# Fitting a minibinder to a HIT domain-containing protein

This site on a HIT domain-containing protein from the Parcubacteria group mixes oily and aromatic side chains with charges and backbone groups. A binder must displace water from that surface without leaving buried polar atoms unpaired.

Target: MKNAKMRKDNARTPEQLARMRHLGKSIGCFFCNSNYLKVGASSAIRDGRHWYVKRNDYPYQGSVHHYLIASKKHIAKITNVSAPAWKELLETVRWIERKFKIRGESIFVRSGDMRYTGATLDHLHFHFLVGGLKKKTGTLEDNILVTLGHKSNQRPRS

Starting 66-residue minibinder: SSEEEEEEEEALRLLDKHLKKRGIKNSPKLEEFFLSFFRNAKKKFPNMSPEEKEAFARIFVKQLQQ

Computed backbone of the complex, before any changes:
């Protein structure tokens, strides 16, 4: 049962919504902020030319390793990554694998318009995620769950 | 300045509220990080309502989780 606080959201005017949007934008990008690299239990563990690596202070449930490989420049789309930056990204992944003795990982990125991707920031960052070993009788509940965007009513197009 | 201190204390209470909702552990470093953003926001929004301060804290905490 919803509580009475949902009334605030339902009663908002267009002017209040616009002001809240501008207020949200005033927070700015965490990945561009040098103090963000010092927040929580960890700082950046690698500072490259095009990318830096930070531990995710709030890792997905069930992960053993969760790193964020963030672009130094504030770019939002994977298609804006330069060729030298792509080469460095591969080198960065190799570095993480060697440093932490990782034998297998999932790498993903939310790229572009956040309304589609569900990302909370439009500053490009790759996730490097490692879970546990496969169980003999594992079910879907044994998997790390990640939400990627929003459901559509439409059937897939080809 | 005592009005600013009271406003910051209210904002920190709202931060703690939203951190607890998401199961995030608070810390003095996180509070200092939050206040740096809150003070910058005050330059553009000097008269935030209680609802706006709560929204600010909620959005901030959401951005902590990638």
């Amino acid at each position: 049962m919803k509580n009475a606080k949902m009334r605030k959201d339902n009663a908002r005017t267009p002017e209040q919504l616009a002001r809240m949007r501008h207020l949200g934008k005033s927070i700015g990008c965490f990945f561009c902020n040098s103090n963000y690299l010092k927040v929580g239990a960890s700082s950046a563990i690698r500072d490259g030319r095009h990318w830096y690596v930070k531990r995710n202070d709030y890792p997905y449930q069930g992960s053993v390793h969760h790193y964020l490989i963030a672009s130094k420049k504030h770019i939002a789309k994977i298609t804006n990554v330069s060729a030298p930056a792509w080469k460095e990204l591969l080198e960065t992944v190799r570095w993480i694998e060697r440093k932490f003795k990782i034998r297998g990982e999932s790498i993903f990125v939310r790229s572009g318009d956040m309304r589609y991707t569900g990302a909370t920031l439009d500053h490009l960052h790759f996730h490097f995620l490692v879970g546990g070993l496969k169980k003999k009788t594992g079910t879907l509940e044994d998997n790390i769950l990640v939400t990627l965007g929003h459901k559509s009513n439409q059937r897939p197009r080809s | 300045s005592s009005e600013e201190e009271e406003e910051e204390e209210e904002a920190l209470r709202l931060l703690d509220k939203h951190l607890k909702k998401r199961g995030i552990k608070n810390s003095p470093k996180l509070e200092e990080f939050f206040l740096s953003f809150f003070r910058n926001a005050k330059k553009k929004f000097p008269n935030m309502s209680p609802e706006e301060k709560e929204a600010f804290a909620r959005i901030f905490v959401k951005q902590l989780q990638q």

All structures are modeled, and all effects on binding are estimates that no experiment has checked. Each mutant is built on the running best. Residues are the binder's unless introduced as the target's.

## F37I/F56Y

Problem: Phe37 in helix 2 touches target Ile27, Phe30 and Asn33; Phe56 in helix 3 touches target Leu23 and Ile27. Where does this mutant land relative to the running best?

Solution: Above it in predicted binding, so both mutations carry forward. Ile37 keeps only target Ile27, Tyr56 keeps both partners, and Phe33 picks up target Asn33. A smaller residue 37 may let its neighbors settle closer.

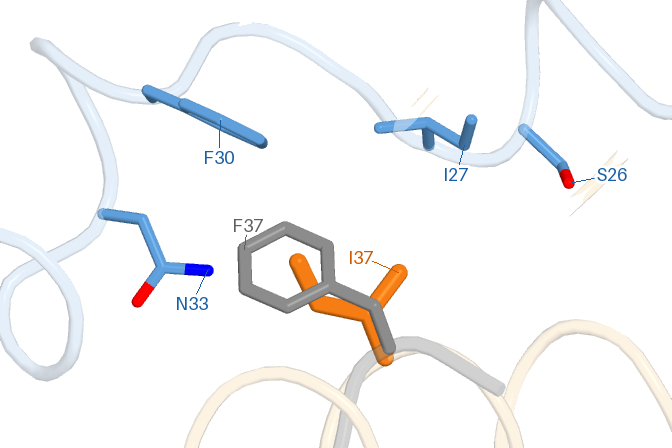
F37I beside target Ile27, Phe30 and Asn33, with the old side chain gray, the new one orange and target residues blue. Here and below, any dashes link polar atoms that lie close in one sampled model; only those that persist from model to model count as bonds in the text.

## F60T/Q63M

Problem: In helix 3, Phe60 rests against target Ile27 and Phe30, while Gln63 touches target Phe30 and Leu121 and hydrogen-bonds to target Gly28's backbone. Do these mutations leave binding intact?

Solution: No, predicted binding is severely impaired, and no reliable bound arrangement emerges. Losing a ring and a hydrogen-bonding amide together may explain this.

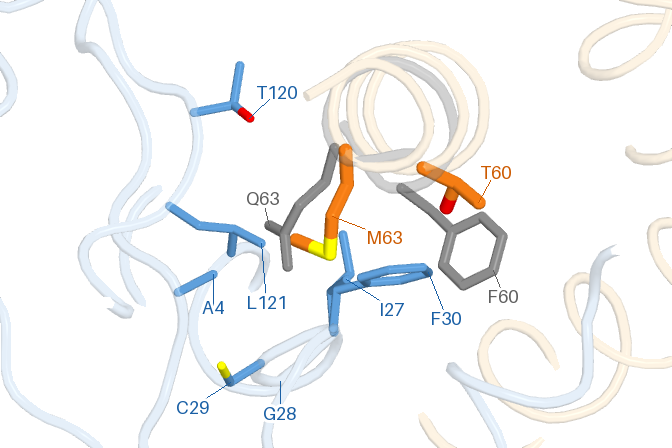
F60T/Q63M near target Ile27, Gly28, Phe30 and Leu121.

## F60S/Q65K

Problem: Phe60 covers target Ile27 and Phe30. In the tail, Gln65 touches target Tyr58, and its backbone hydrogen-bonds to target Thr120. Would these mutations mature affinity?

Solution: No, predicted affinity erodes sharply, and the binder's placement is uncertain. Serine is probably too small and polar to replace the ring, though Lys65 may contribute.

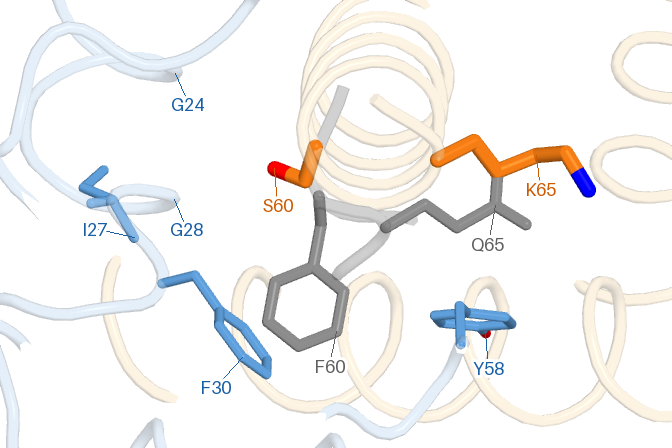
F60S/Q65K near target Ile27, Phe30 and Tyr58.

## I59V/Q66L

Problem: Ile59 in helix 3 meets target Ile27, and the terminal Gln66 meets target Phe31 and Leu68. What is the net effect on binding?

Solution: A predicted gain, and both mutations are kept. Val59 still meets target Ile27. Leu66 adds target Leu121 and a backbone hydrogen bond to target Tyr60. These oily surroundings plausibly suit leucine better than an amide.

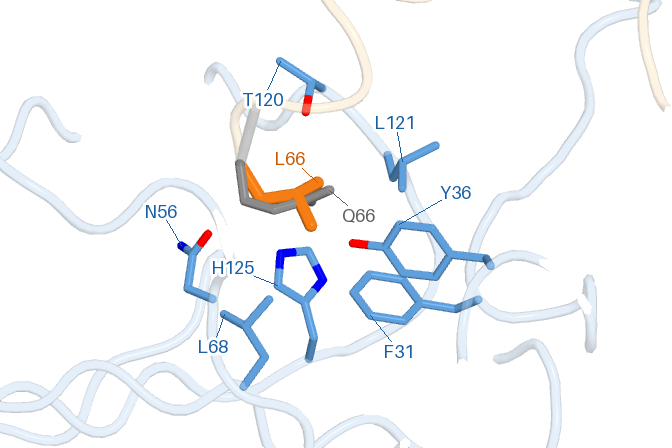
Q66L among target Phe31, Leu68 and Leu121.

## Q63R/L66Q

Problem: Gln63 hydrogen-bonds to target Gly28, and Leu66 sits against target Phe31, Leu68 and Leu121. If we mutate both, do we lose affinity?

Solution: Yes, computed affinity falls. Arg63 bonds to the backbone of target Gly24 and Gly28, but Gln66 loses target Leu121. The added bonding may not repay poorer packing and the cost of confining a charge.

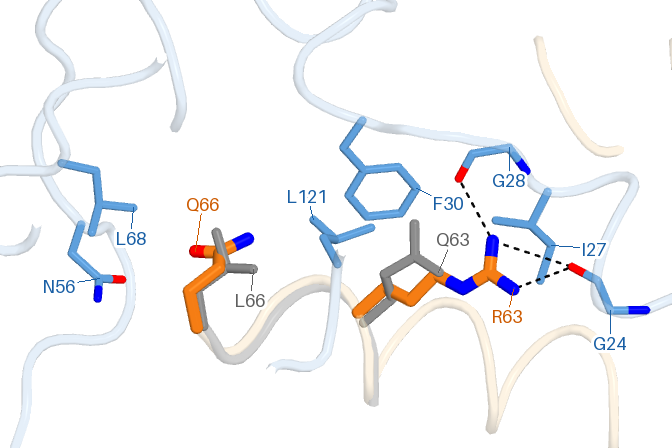
Q63R/L66Q near target Gly24, Gly28, Leu68 and Leu121.

## F60M/L64Q

Problem: Phe60 contacts target Ile27 and Phe30; Leu64, a helical turn along, contacts target Phe30 and Tyr58. Do these mutations make association less stable?

Solution: Yes, it is predicted to be much less stable, with no dependable docking geometry. Flexible methionine and polar glutamine probably cover target Phe30 poorly.

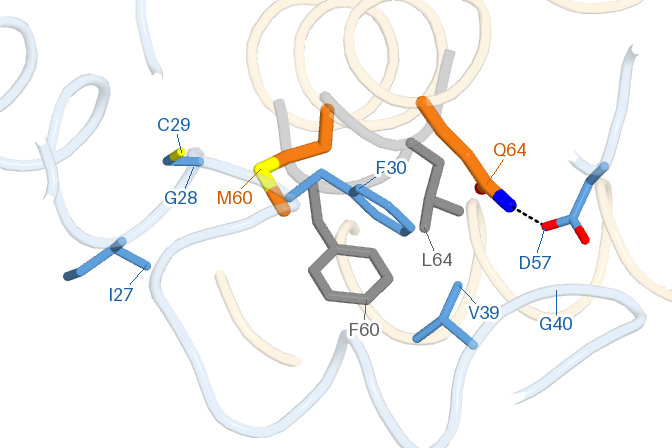
F60M/L64Q near target Ile27 and Phe30.

## L30I/F60Y/L64Y

Problem: Leu30 in helix 2 touches target Val39, while Phe60 and Leu64 share target Phe30. Where does this mutant stand against the running best?

Solution: Far below it in predicted binding. Ile30 only grazes target Ala41 and Tyr58, yet both tyrosines keep the old partners and Tyr64 adds target Tyr36. The contacts hardly explain so large a loss; burying hydroxyls may be costly.

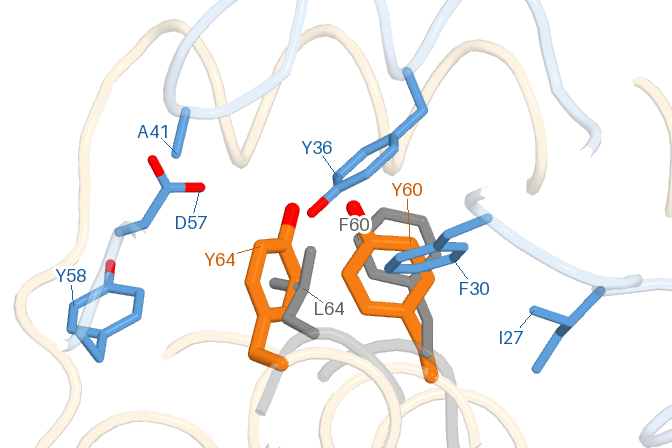
F60Y/L64Y near target Ile27, Phe30, Tyr36 and Tyr58.

## I24A/F33L

Problem: Loop residue Ile24 touches target Tyr58, and Phe33 in helix 2 spans target Phe30, Asn33, Asn35, Tyr36 and Val39. Does binding stay intact?

Solution: No, modeled binding suffers greatly. Ala24 still reaches target Tyr58, but Leu33 retains only target Tyr36. Losing the broad ring seems the likelier cause, though neither mutation is tested alone.

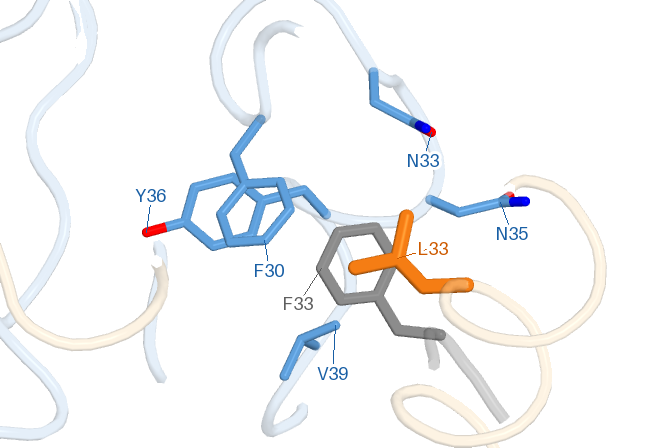
F33L near target Phe30, Asn35, Tyr36 and Val39.

## M48P/Q63M/L66Q

Problem: Loop residue Met48 touches target Leu23, Gln63 bonds to target Gly28, and Leu66 meets target Phe31, Leu68 and Leu121. Is this an affinity-maturing combination?

Solution: No, expected affinity drops steeply, and the binder cannot be placed reliably. A constrained loop, a missing hydrogen bond and a more polar tail could all contribute.

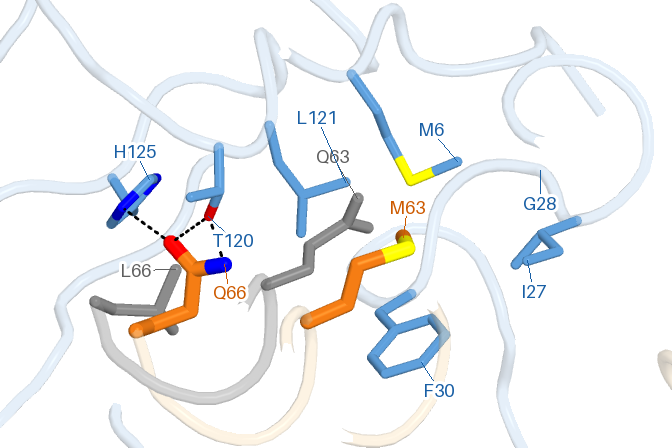
Q63M/L66Q near target Gly28, Phe30 and Leu121.

## A41V/L66P

Problem: Ala41 in helix 2 skims target Leu23 and Ser26; Leu66 lies against target Phe31, Leu68 and Leu121. What happens to binding overall?

Solution: A net loss is predicted. Val41 reaches target Ser26 and Ile27, while Tyr56 loses target Leu23 and Phe60 loses target Ile27, suggesting crowding. Pro66 touches target Phe31 and His125 but gives up target Leu68 and Leu121 and the backbone bond to target Tyr60.

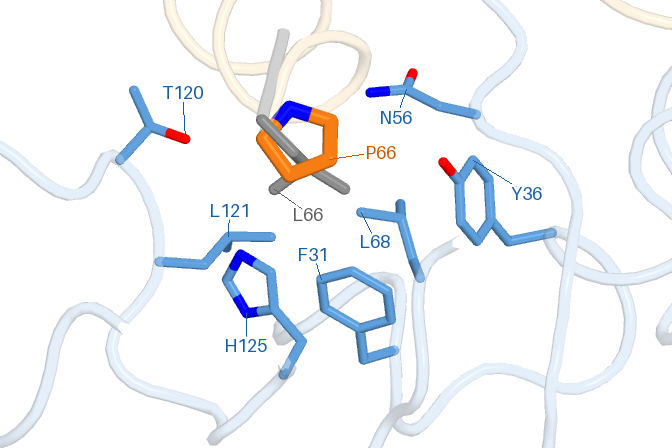
L66P near target Phe31, Leu68, Leu121 and His125.

## M48Q/F60M/L66P

Problem: Met48 touches target Leu23, Phe60 covers target Ile27 and Phe30, and Leu66 nestles by target Phe31. Do these mutations cost affinity?

Solution: Yes, predicted affinity falls a long way, leaving no trustworthy view of the contacts. Nonpolar packing probably weakens at several places at once.

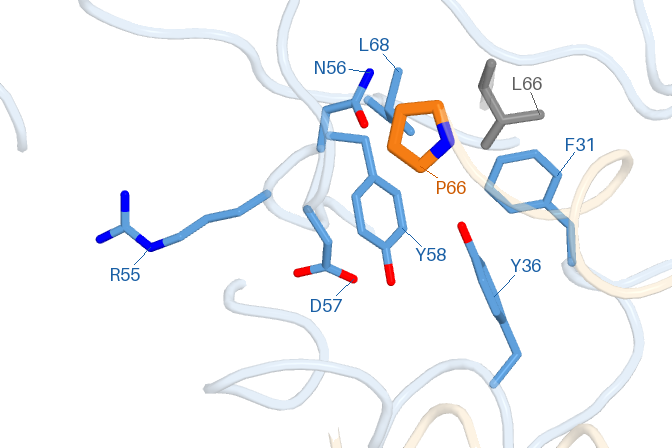
L66P, with the mutant overlaid on the earlier design's pose, near target Phe31, Tyr58 and Leu68.

## L15F/I24L

Problem: Leu15 in helix 1 has no consistent target contact, and Ile24 leans on target Tyr58. Do these mutations destabilize association?

Solution: No, modeled association becomes more stable, and both carry forward. Phe15 stays off the interface and Leu24 keeps its partner. New backbone hydrogen bonds join Lys25 to target Tyr58 and Leu66 to target Asn56, although Leu30 and Phe33 lose target Val39. The binder may be reseating itself.

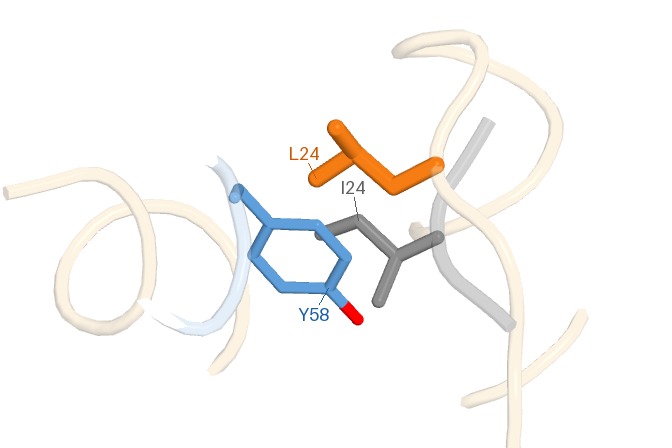
I24L beside target Tyr58.

## E51K/A55F/Y56F

Problem: In helix 3, Glu51 forms a salt bridge with target Arg12, Ala55 brushes target Met20, and Tyr56 contacts target Leu23 and Ile27. How does this mutant compare with the running best?

Solution: It lands above it in predicted binding and replaces it. Lys51 gives up the salt bridge, Phe55 rests on target Met20, and the restored Phe56 keeps both partners. Covering methionine with a ring may outweigh the lost charge pair.

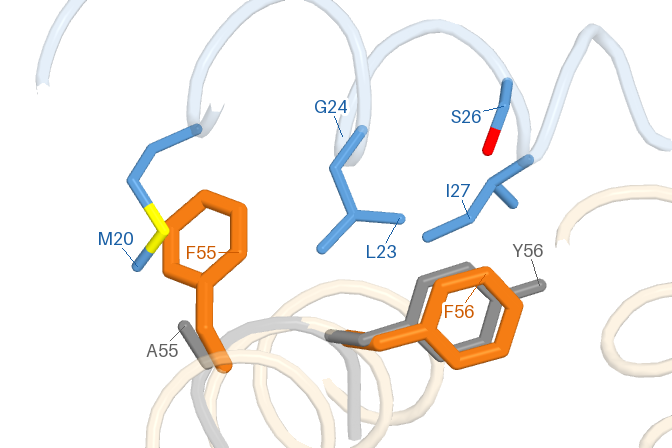
A55F/Y56F near target Met20, Leu23 and Ile27.

## E32L/F55Y

Problem: Glu32 in helix 2 scarcely reaches target Val39, and Phe55 covers target Met20. Is binding preserved?

Solution: Yes, predicted binding is essentially untouched, and the running best stays. Leu32 contacts target Val39 without evident benefit. Tyr55 still covers target Met20, suggesting either ring serves.

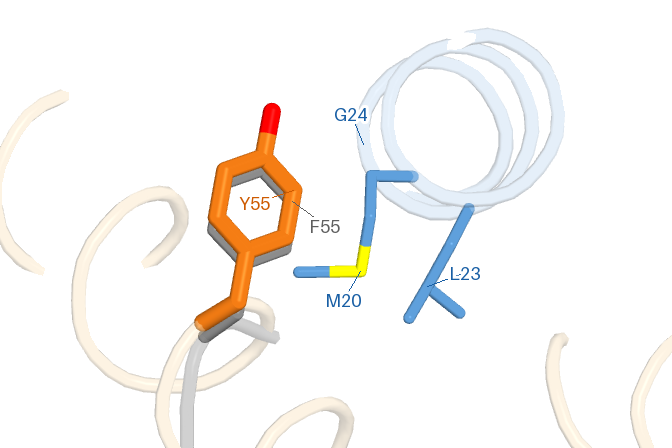
F55Y near target Met20 and Leu23.

## K25Y/K29R

Problem: The loop backbone at Lys25 hydrogen-bonds to target Tyr58, and Lys29 in helix 2 touches target Val39 and Gly40. Would this pair mature affinity?

Solution: No, computed affinity stays flat, and neither is kept. Tyr25 adds packing against target Tyr58 and a bond to target Asp57's backbone, while Arg29 shifts to target Ala41. Gains and losses may cancel.

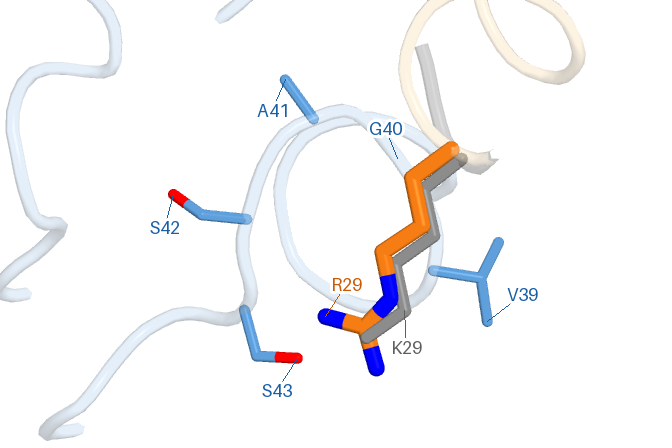
K29R near target Val39, Gly40 and Ala41.

## E32Y/Q63L/L64F

Problem: Glu32 grazes target Val39, Gln63 bonds to target Gly28, and Leu64 touches target Phe30 and Tyr58. What is the net effect of mutating them?

Solution: A loss in predicted binding. Tyr32 finds no steady partner, and Phe64 adds target Tyr36 and Asp57. Leu63 bonds through its backbone to target Thr120 but loses the bond to target Gly28, which the extra contacts may not repay.

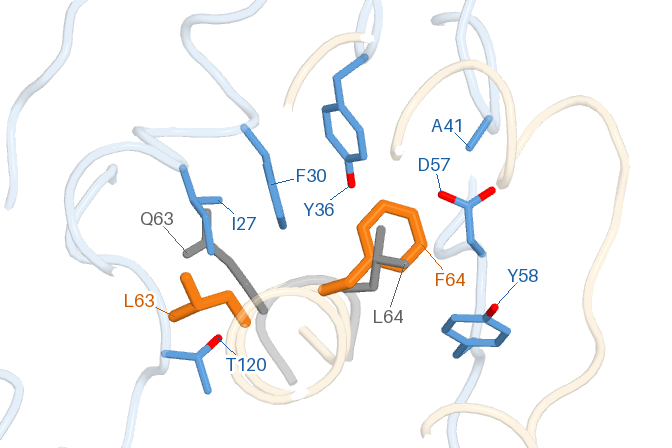
Q63L/L64F near target Phe30, Tyr36, Tyr58 and Thr120.

## What this target wants

The overall best is the E51K/A55F/Y56F mutant. It differs from the start by L15F/I24L/F37I/E51K/A55F/I59V/Q66L and is predicted to bind far better.

Final sequence: SSEEEEEEEEALRLFDKHLKKRGLKNSPKLEEFFLSIFRNAKKKFPNMSPKEKEFFARVFVKQLQL

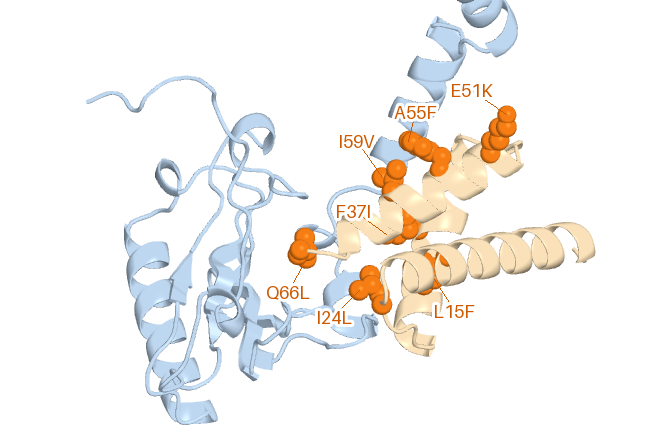
The final complex, target pale blue and binder pale orange, with side chains that differ from the start as orange spheres.

The predictions favor nonpolar cover over target Ile27 and Phe30, with phenylalanine at binder positions 33, 56 and 60 and aliphatic side chains at 37, 59 and 64. Around that core they favor Leu24 on target Tyr58, a ring at 55 on target Met20, and Leu66 against target Phe31, Leu68 and Leu121. Gln63 supplies a neutral hydrogen bond to target Gly28. Glu52 pairs with target Arg19 but is never varied.

Because mutations come in groups, these preferences are inferences. Still, every mutant replacing Phe33, Phe60, Gln63, Leu64 or Leu66 loses predicted binding, so the predictions argue against disturbing them, even for extra contacts.